Scientist: The target is a Cupin type-2 domain-containing protein from bacteria, possibly just one domain of it: MNKQNLFHNIPGSLPAELLQTLAGNAQVRIERIVSRGHSSPEDFWYDQEQHEFVLLVQGEAELEFQNPAERLRLLAGDWLVIPARRRHRVVRTDMHQDTVWLAVFY

The starting minibinder is: NREIRRLIREIQRLLQEIYDYLAERGQYPRRNPDPDYEVPEDENFEDLYQFYKQQYENLRNRFGNDRQILRILERIERALNRLLREIRRLQ

Here is the predicted structure of the unmutated complex.
Amino acid sequence: MNKQNLFHNIPGSLPAELLQTLAGNAQVRIERIVSRGHSSPEDFWYDQEQHEFVLLVQGEAELEFQNPAERLRLLAGDWLVIPARRRHRVVRTDMHQDTVWLAVFY
Amino acid sequence: NREIRRLIREIQRLLQEIYDYLAERGQYPRRNPDPDYEVPEDENFEDLYQFYKQQYENLRNRFGNDRQILRILERIERALNRLLREIRRLQ
Repeated sequence: MNKQNLFHNIPGSLPAELLQTLAGNAQVRIERIVSRGHSSPEDFWYDQEQHEFVLLVQGEAELEFQNPAERLRLLAGDWLVIPARRRHRVVRTDMHQDTVWLAVFY
Repeated sequence: NREIRRLIREIQRLLQEIYDYLAERGQYPRRNPDPDYEVPEDENFEDLYQFYKQQYENLRNRFGNDRQILRILERIERALNRLLREIRRLQ
């Protein structure tokens, strides 16, 4: 068995969020996401076909949702389920440390 | 170095081609990284190489059996190899 660590193998430069598939099958995808101050461009909205369980493991972030409009700040240890087709965007991520997310798409 | 920056922009555009292709087919969520990213003047080129290499490896592991994606991945691989050679010339 080979264990891995969510805080390892993060490059010193991140031009965009770093995505790594950790595990999955035809129904489920588990990803590590690393942000380094990255945020969604103006007018960009995620609109996903799967539900997303997302856990913020390190750092902080702010999400924005549509219909109904809502903003939600996440700190380390916070998690939520973003329902399929619920439009959202990343308003900001921590400017002082990497934000490490664990996401499960189902 | 101008050639290094050109290669980085090429890799970024090719990655966006893959993300667009996958999103159109429902095979991956639509991604909008920063397609107009400009490399800062003091950025470490080896760190950038590692980022793009990891993105390439992730996509190859996930989608390397798709013939259209494989063709784009092969272009990314050649650009990565050339990028690494150019970076080593500066050392």

Colleague: Every structure and outcome here is a computed prediction, not a laboratory measurement.

Scientist: Does mutating the binder from D to Y at position 47 and Y to I at position 52 strengthen its hold?

Colleague: No, predicted binding gets far weaker. In the binder's second helix, Y47 keeps D47's contact with target G12 but not S13, and I52 loses Y52's packing against target P15. Either loss could contribute, and neither mutation is kept.

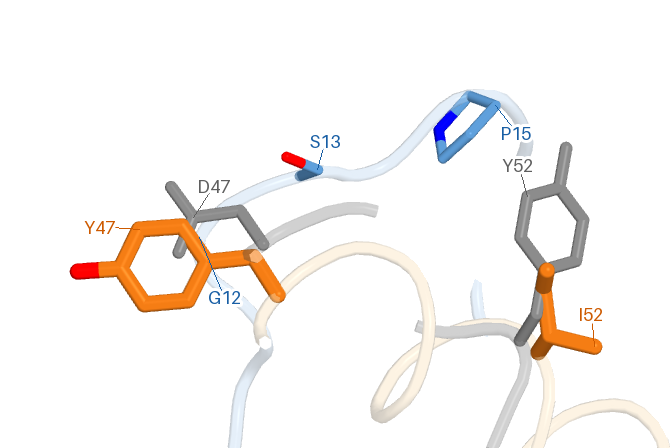
D to Y at position 47 and Y to I at position 52 near target G12, S13 and P15, with old side chains gray, new ones orange and target residues blue. Throughout, dashed lines are the polar contacts of just the one model drawn; the text goes by what most predictions agree on, which may be fewer bonds.

Scientist: Is the variant with R to K at position 31 and E to R at position 43 worse than the incumbent, our best design so far?

Colleague: No, it is predicted to be equivalent, so the start stays. These loop mutations remove a salt bridge to target E17 and a hydrogen bond to target S13, respectively, suggesting that neither is essential.

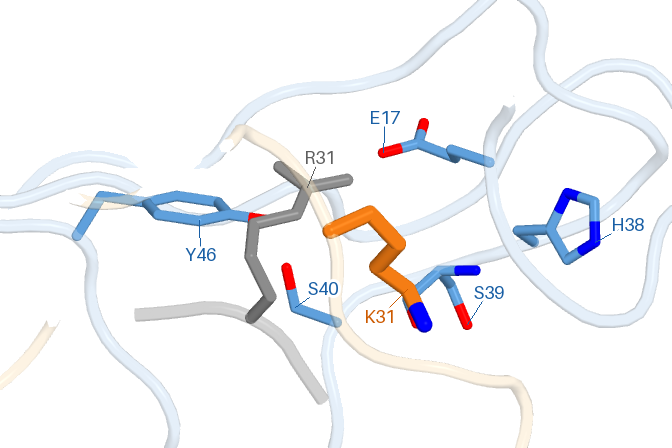
R to K at position 31 near target E17 and Y46, with the old binder overlaid on the new pose.

Scientist: Does binding get worse or better with Y to F at position 28 and F to L at position 51?

Colleague: Far worse, the prediction says. In the incumbent, loop residue Y28 hydrogen-bonds to target E31, while helical F51 lies against target P11, L14, P15, A16 and L18. The variant lacks both that hydroxyl and the ring at 51, and cannot be placed reliably on the target.

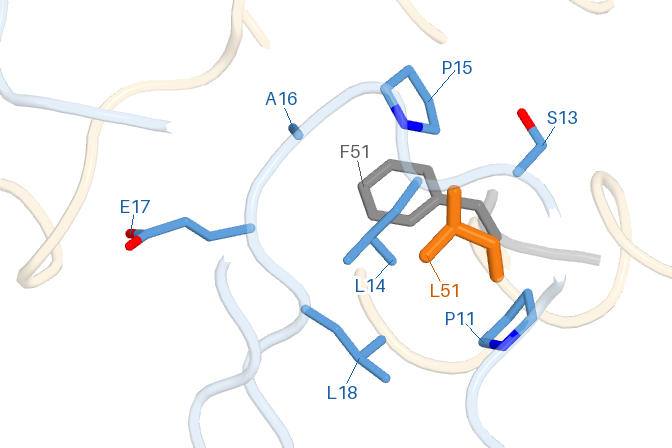
F to L at position 51 beside target P11, L14, P15 and L18.

Scientist: With F to M at position 51 and R to T at position 62, does the binder become less sticky?

Colleague: Yes, far less in the prediction. Helical R62 touches target T21 and R29, and threonine removes a positive charge near that arginine. Any relief may be outweighed by flexible methionine replacing a flat ring, but the variant's contacts are too uncertain to tell.

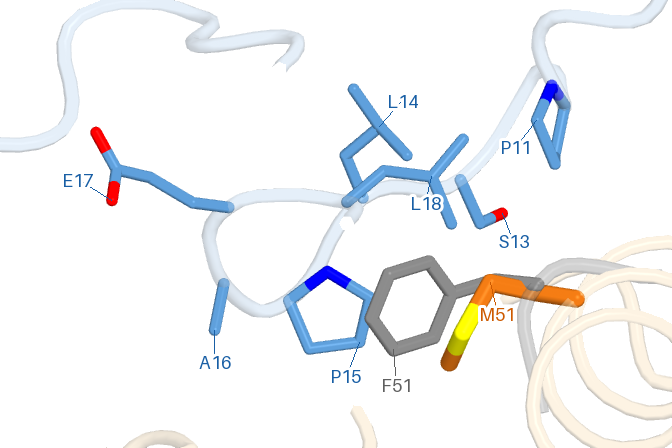
F to M at position 51 beside target P11, L14, P15 and L18.

Scientist: Do D to N at position 47 and N to Y at position 58 strengthen the hold?

Colleague: Yes, predicted binding strengthens, and both enter the incumbent. Binder N47 still touches target G12 and S13. Along the helix, Y58 trades N58's hydrogen bond to the target's T21 backbone for packing against target L19, Q20 and E31, plus a hydrogen bond to E31, which binder Y28 gives up. Binder N61 also gains packing against target T21. Broader coverage plausibly helps, though neither mutation is tested alone.

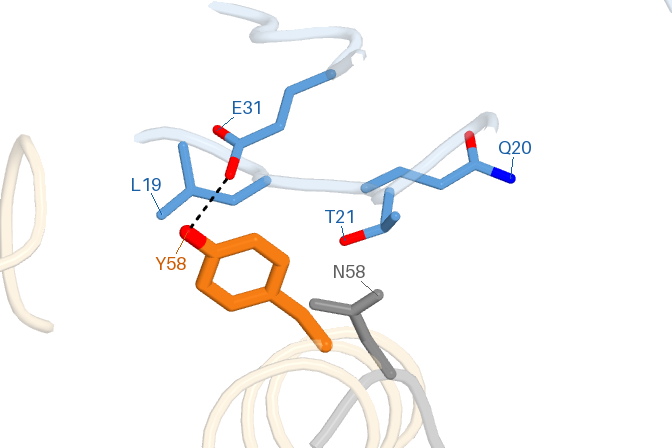
N to Y at position 58 beside target L19, Q20, T21 and E31.

Scientist: Is the variant with Y to L at position 37 and Y to Q at position 58 worse than this incumbent?

Colleague: Yes, it is predicted to be far worse. Loop position 37 still meets target P15, but Q58 only grazes the target and no longer bonds to its E31. Binder N61 also lets go of target T21, suggesting this stretch of helix loosens.

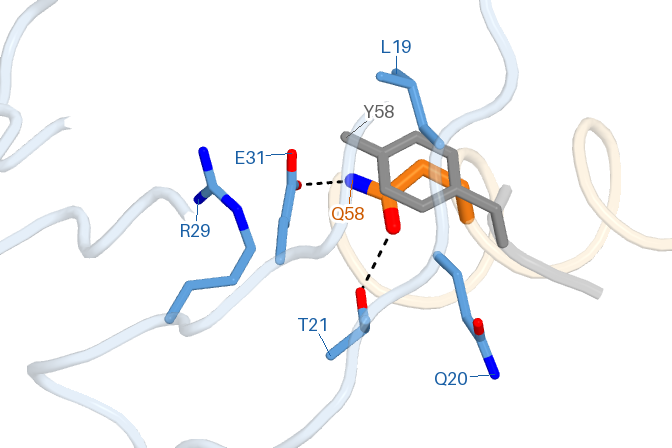
Y to Q at position 58 beside target L19, Q20, T21 and E31.

Scientist: Is binding worse or better with F to I at position 51 and N to D at position 61?

Colleague: Much worse, as modelled, with no dependable placement. Branched isoleucine may fit F51's nonpolar patch poorly, and aspartate puts a charge where binder N61 hydrogen-bonds to target T21.

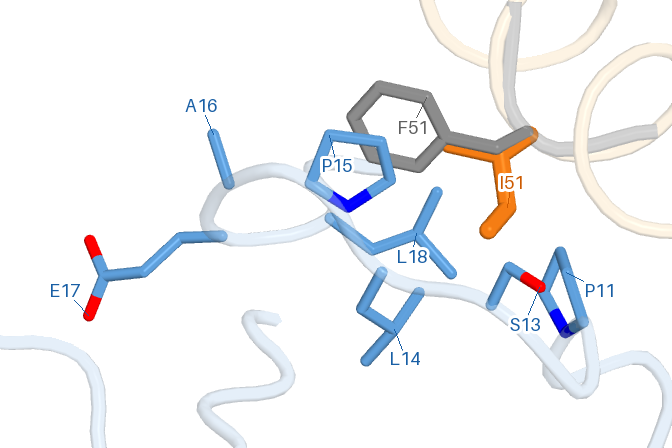
F to I at position 51 near target P11, P15 and L18, overlaid on the earlier design's pose.

Scientist: With R to K at position 30 and F to V at position 51, is the binder less sticky?

Colleague: Yes, predicted binding drops sharply. In the loop, K30 keeps R30's salt bridge to target E52 and packing against Y46, but loses target I33 and exchanges a hydrogen bond to Y46 for one to H88. V51 reaches only target P11 and P15, so valine seems too small for the patch.

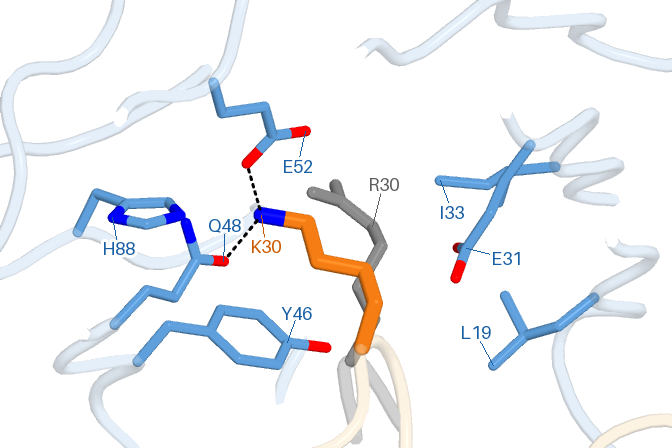
R to K at position 30 among target I33, Y46, E52 and H88.

Scientist: Do L to V at position 48 and F to V at position 51 tighten the grip?

Colleague: No, the computed grip is far weaker. Helical L48 rests on target S13 and P15, whereas V48 merely brushes S13. V51 again misses target L14, A16 and L18. Shortening both probably leaves this target loop poorly covered.

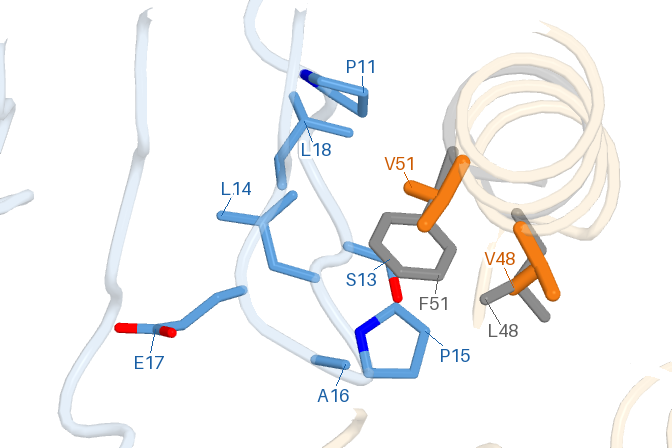
L to V at position 48 and F to V at position 51 beside target P11, S13, P15 and L18.

Scientist: Is the variant with Y to W at position 28 and F to R at position 51 worse than the incumbent?

Colleague: Yes, far worse by prediction, and its position on the target is unresolved. Binder Y28 has no lasting target contact in this incumbent. Charged arginine on F51's nonpolar patch is the likelier problem, although bulky tryptophan could also interfere.

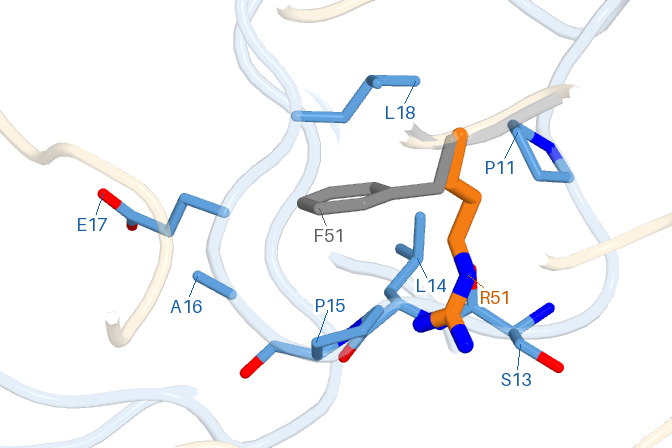
F to R at position 51 near target P11, P15 and L18, overlaid on the earlier design's pose.

Scientist: Does binding get worse or better with N to D at position 47 and Y to F at position 58?

Colleague: Most likely neither, by the prediction, so the incumbent stays. Binder position 47 keeps its contacts, and F58 covers target L19, Q20 and E31 without tyrosine's hydrogen bond. That hydroxyl appears dispensable.

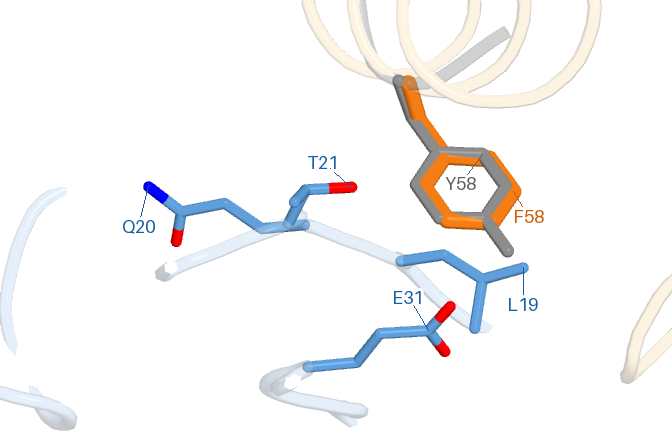
Y to F at position 58 beside target L19, Q20, T21 and E31.

Scientist: With L to Y at position 48 and F to R at position 51, does the binder lose stickiness?

Colleague: Yes, it is expected to lose a great deal. Both original side chains press against target P15. Added bulk and charge may disrupt that fit, but no trustworthy arrangement emerges to show how.

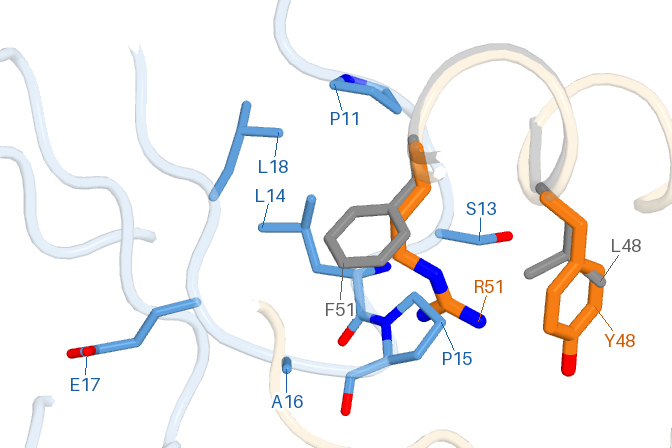
L to Y at position 48 and F to R at position 51 near target S13, P15 and L18, overlaid on the earlier design's pose.

Scientist: Do F to L at position 51 and R to V at position 62 strengthen binding?

Colleague: No, modelled binding is far weaker, and the new contacts are uncertain. Valine removes the like charge near target R29, yet any benefit apparently cannot offset leucine replacing the broad aromatic face of binder F51.

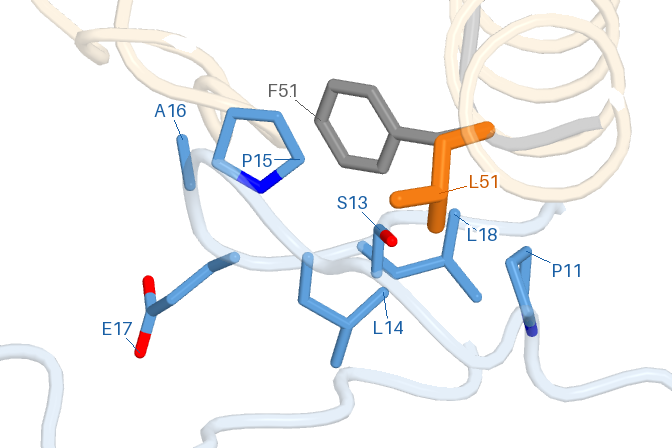
F to L at position 51 near target P11, P15 and L18, overlaid on the earlier design's pose.

Scientist: Is the variant with Y to W at position 37 and Y to S at position 58 worse than the incumbent?

Colleague: No, it is predicted to be about equal, and is not kept. W37 still meets target P15, while S58 retains only target L19. Elsewhere, binder R30 gains packing against target W101, and binder N32 gains hydrogen bonding to target E17, which may compensate for the missing ring.

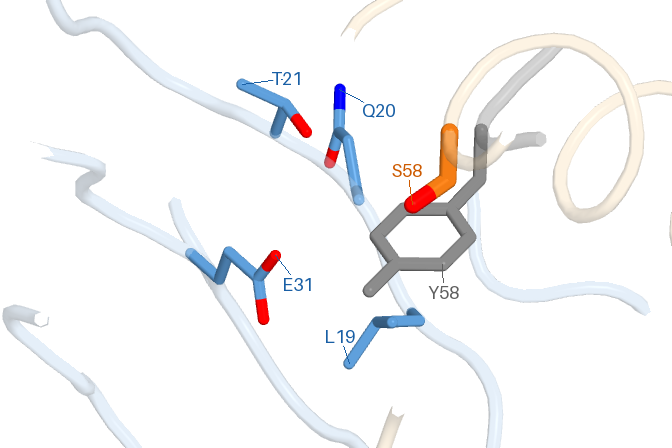
Y to S at position 58 beside target L19, Q20, T21 and E31.

Scientist: Is binding worse or better with R to G at position 31 and N to D at position 47?

Colleague: Better, the prediction says, and both are carried forward. G31 gives up R31's contacts with target H38 and S39 and only skims E17, while D47 touches the same residues as N47. Binder Y28 gains packing against target Y46, and binder R30 against target W101. Glycine's flexibility may let the loop settle, though its effect is not isolated.

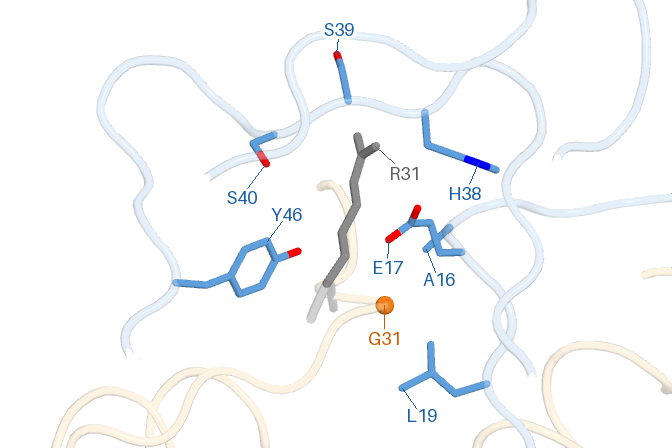
R to G at position 31 near target E17, H38, S39 and Y46.

Scientist: With Y to F at position 28 and F to V at position 51, does the binder become less sticky?

Colleague: Yes, far less, as computed. F28 keeps Y28's packing against target F44 and Y46, but V51 loses target L14, A16 and L18, and binder Q50 and Q54 slip off target P11. That points toward position 51 as the cause.

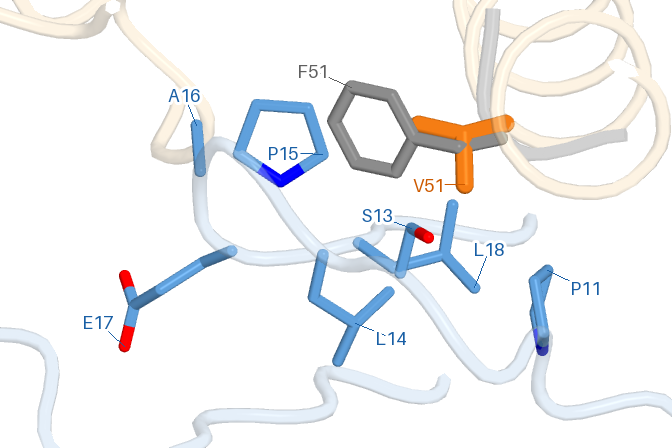
F to V at position 51 beside target P11, L14, P15 and L18.

Scientist: Which design ranks best overall?

Colleague: The one with R to G at position 31 and N to Y at position 58, position 47 having returned to D. It is predicted to bind far better than the start, with a confidently modelled interface: NREIRRLIREIQRLLQEIYDYLAERGQYPRGNPDPDYEVPEDENFEDLYQFYKQQYEYLRNRFGNDRQILRILERIERALNRLLREIRRLQ

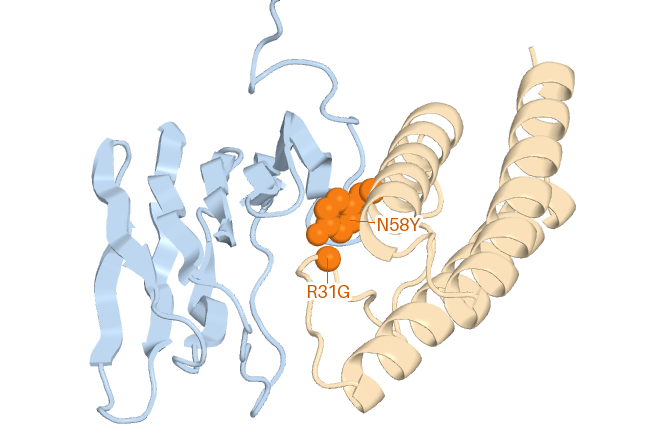
The final complex, with the target pale blue, the binder pale orange and side chains that differ from the start as orange spheres.

Scientist: What does this target want from a binder?

Colleague: The predictions favor phenylalanine at binder position 51, spanning the target's nonpolar stretch from P11 to L18, with binder L48, Q50 and Q54 packed nearby. They also favor an aromatic ring at position 58 against target L19, Q20 and E31. Its hydroxyl seems optional, and serine is tolerated there alongside binder W37. In the binder's loop, they favor flexible G31, with Y28 and R30 against target Y46. Position 47 accepts D or N.

They disfavor replacing binder F51: every variant with L, M, I, V or R there ranks far worse, although each carries a second mutation. They also argue against pairing binder Y47 with I52, or L37 with Q58.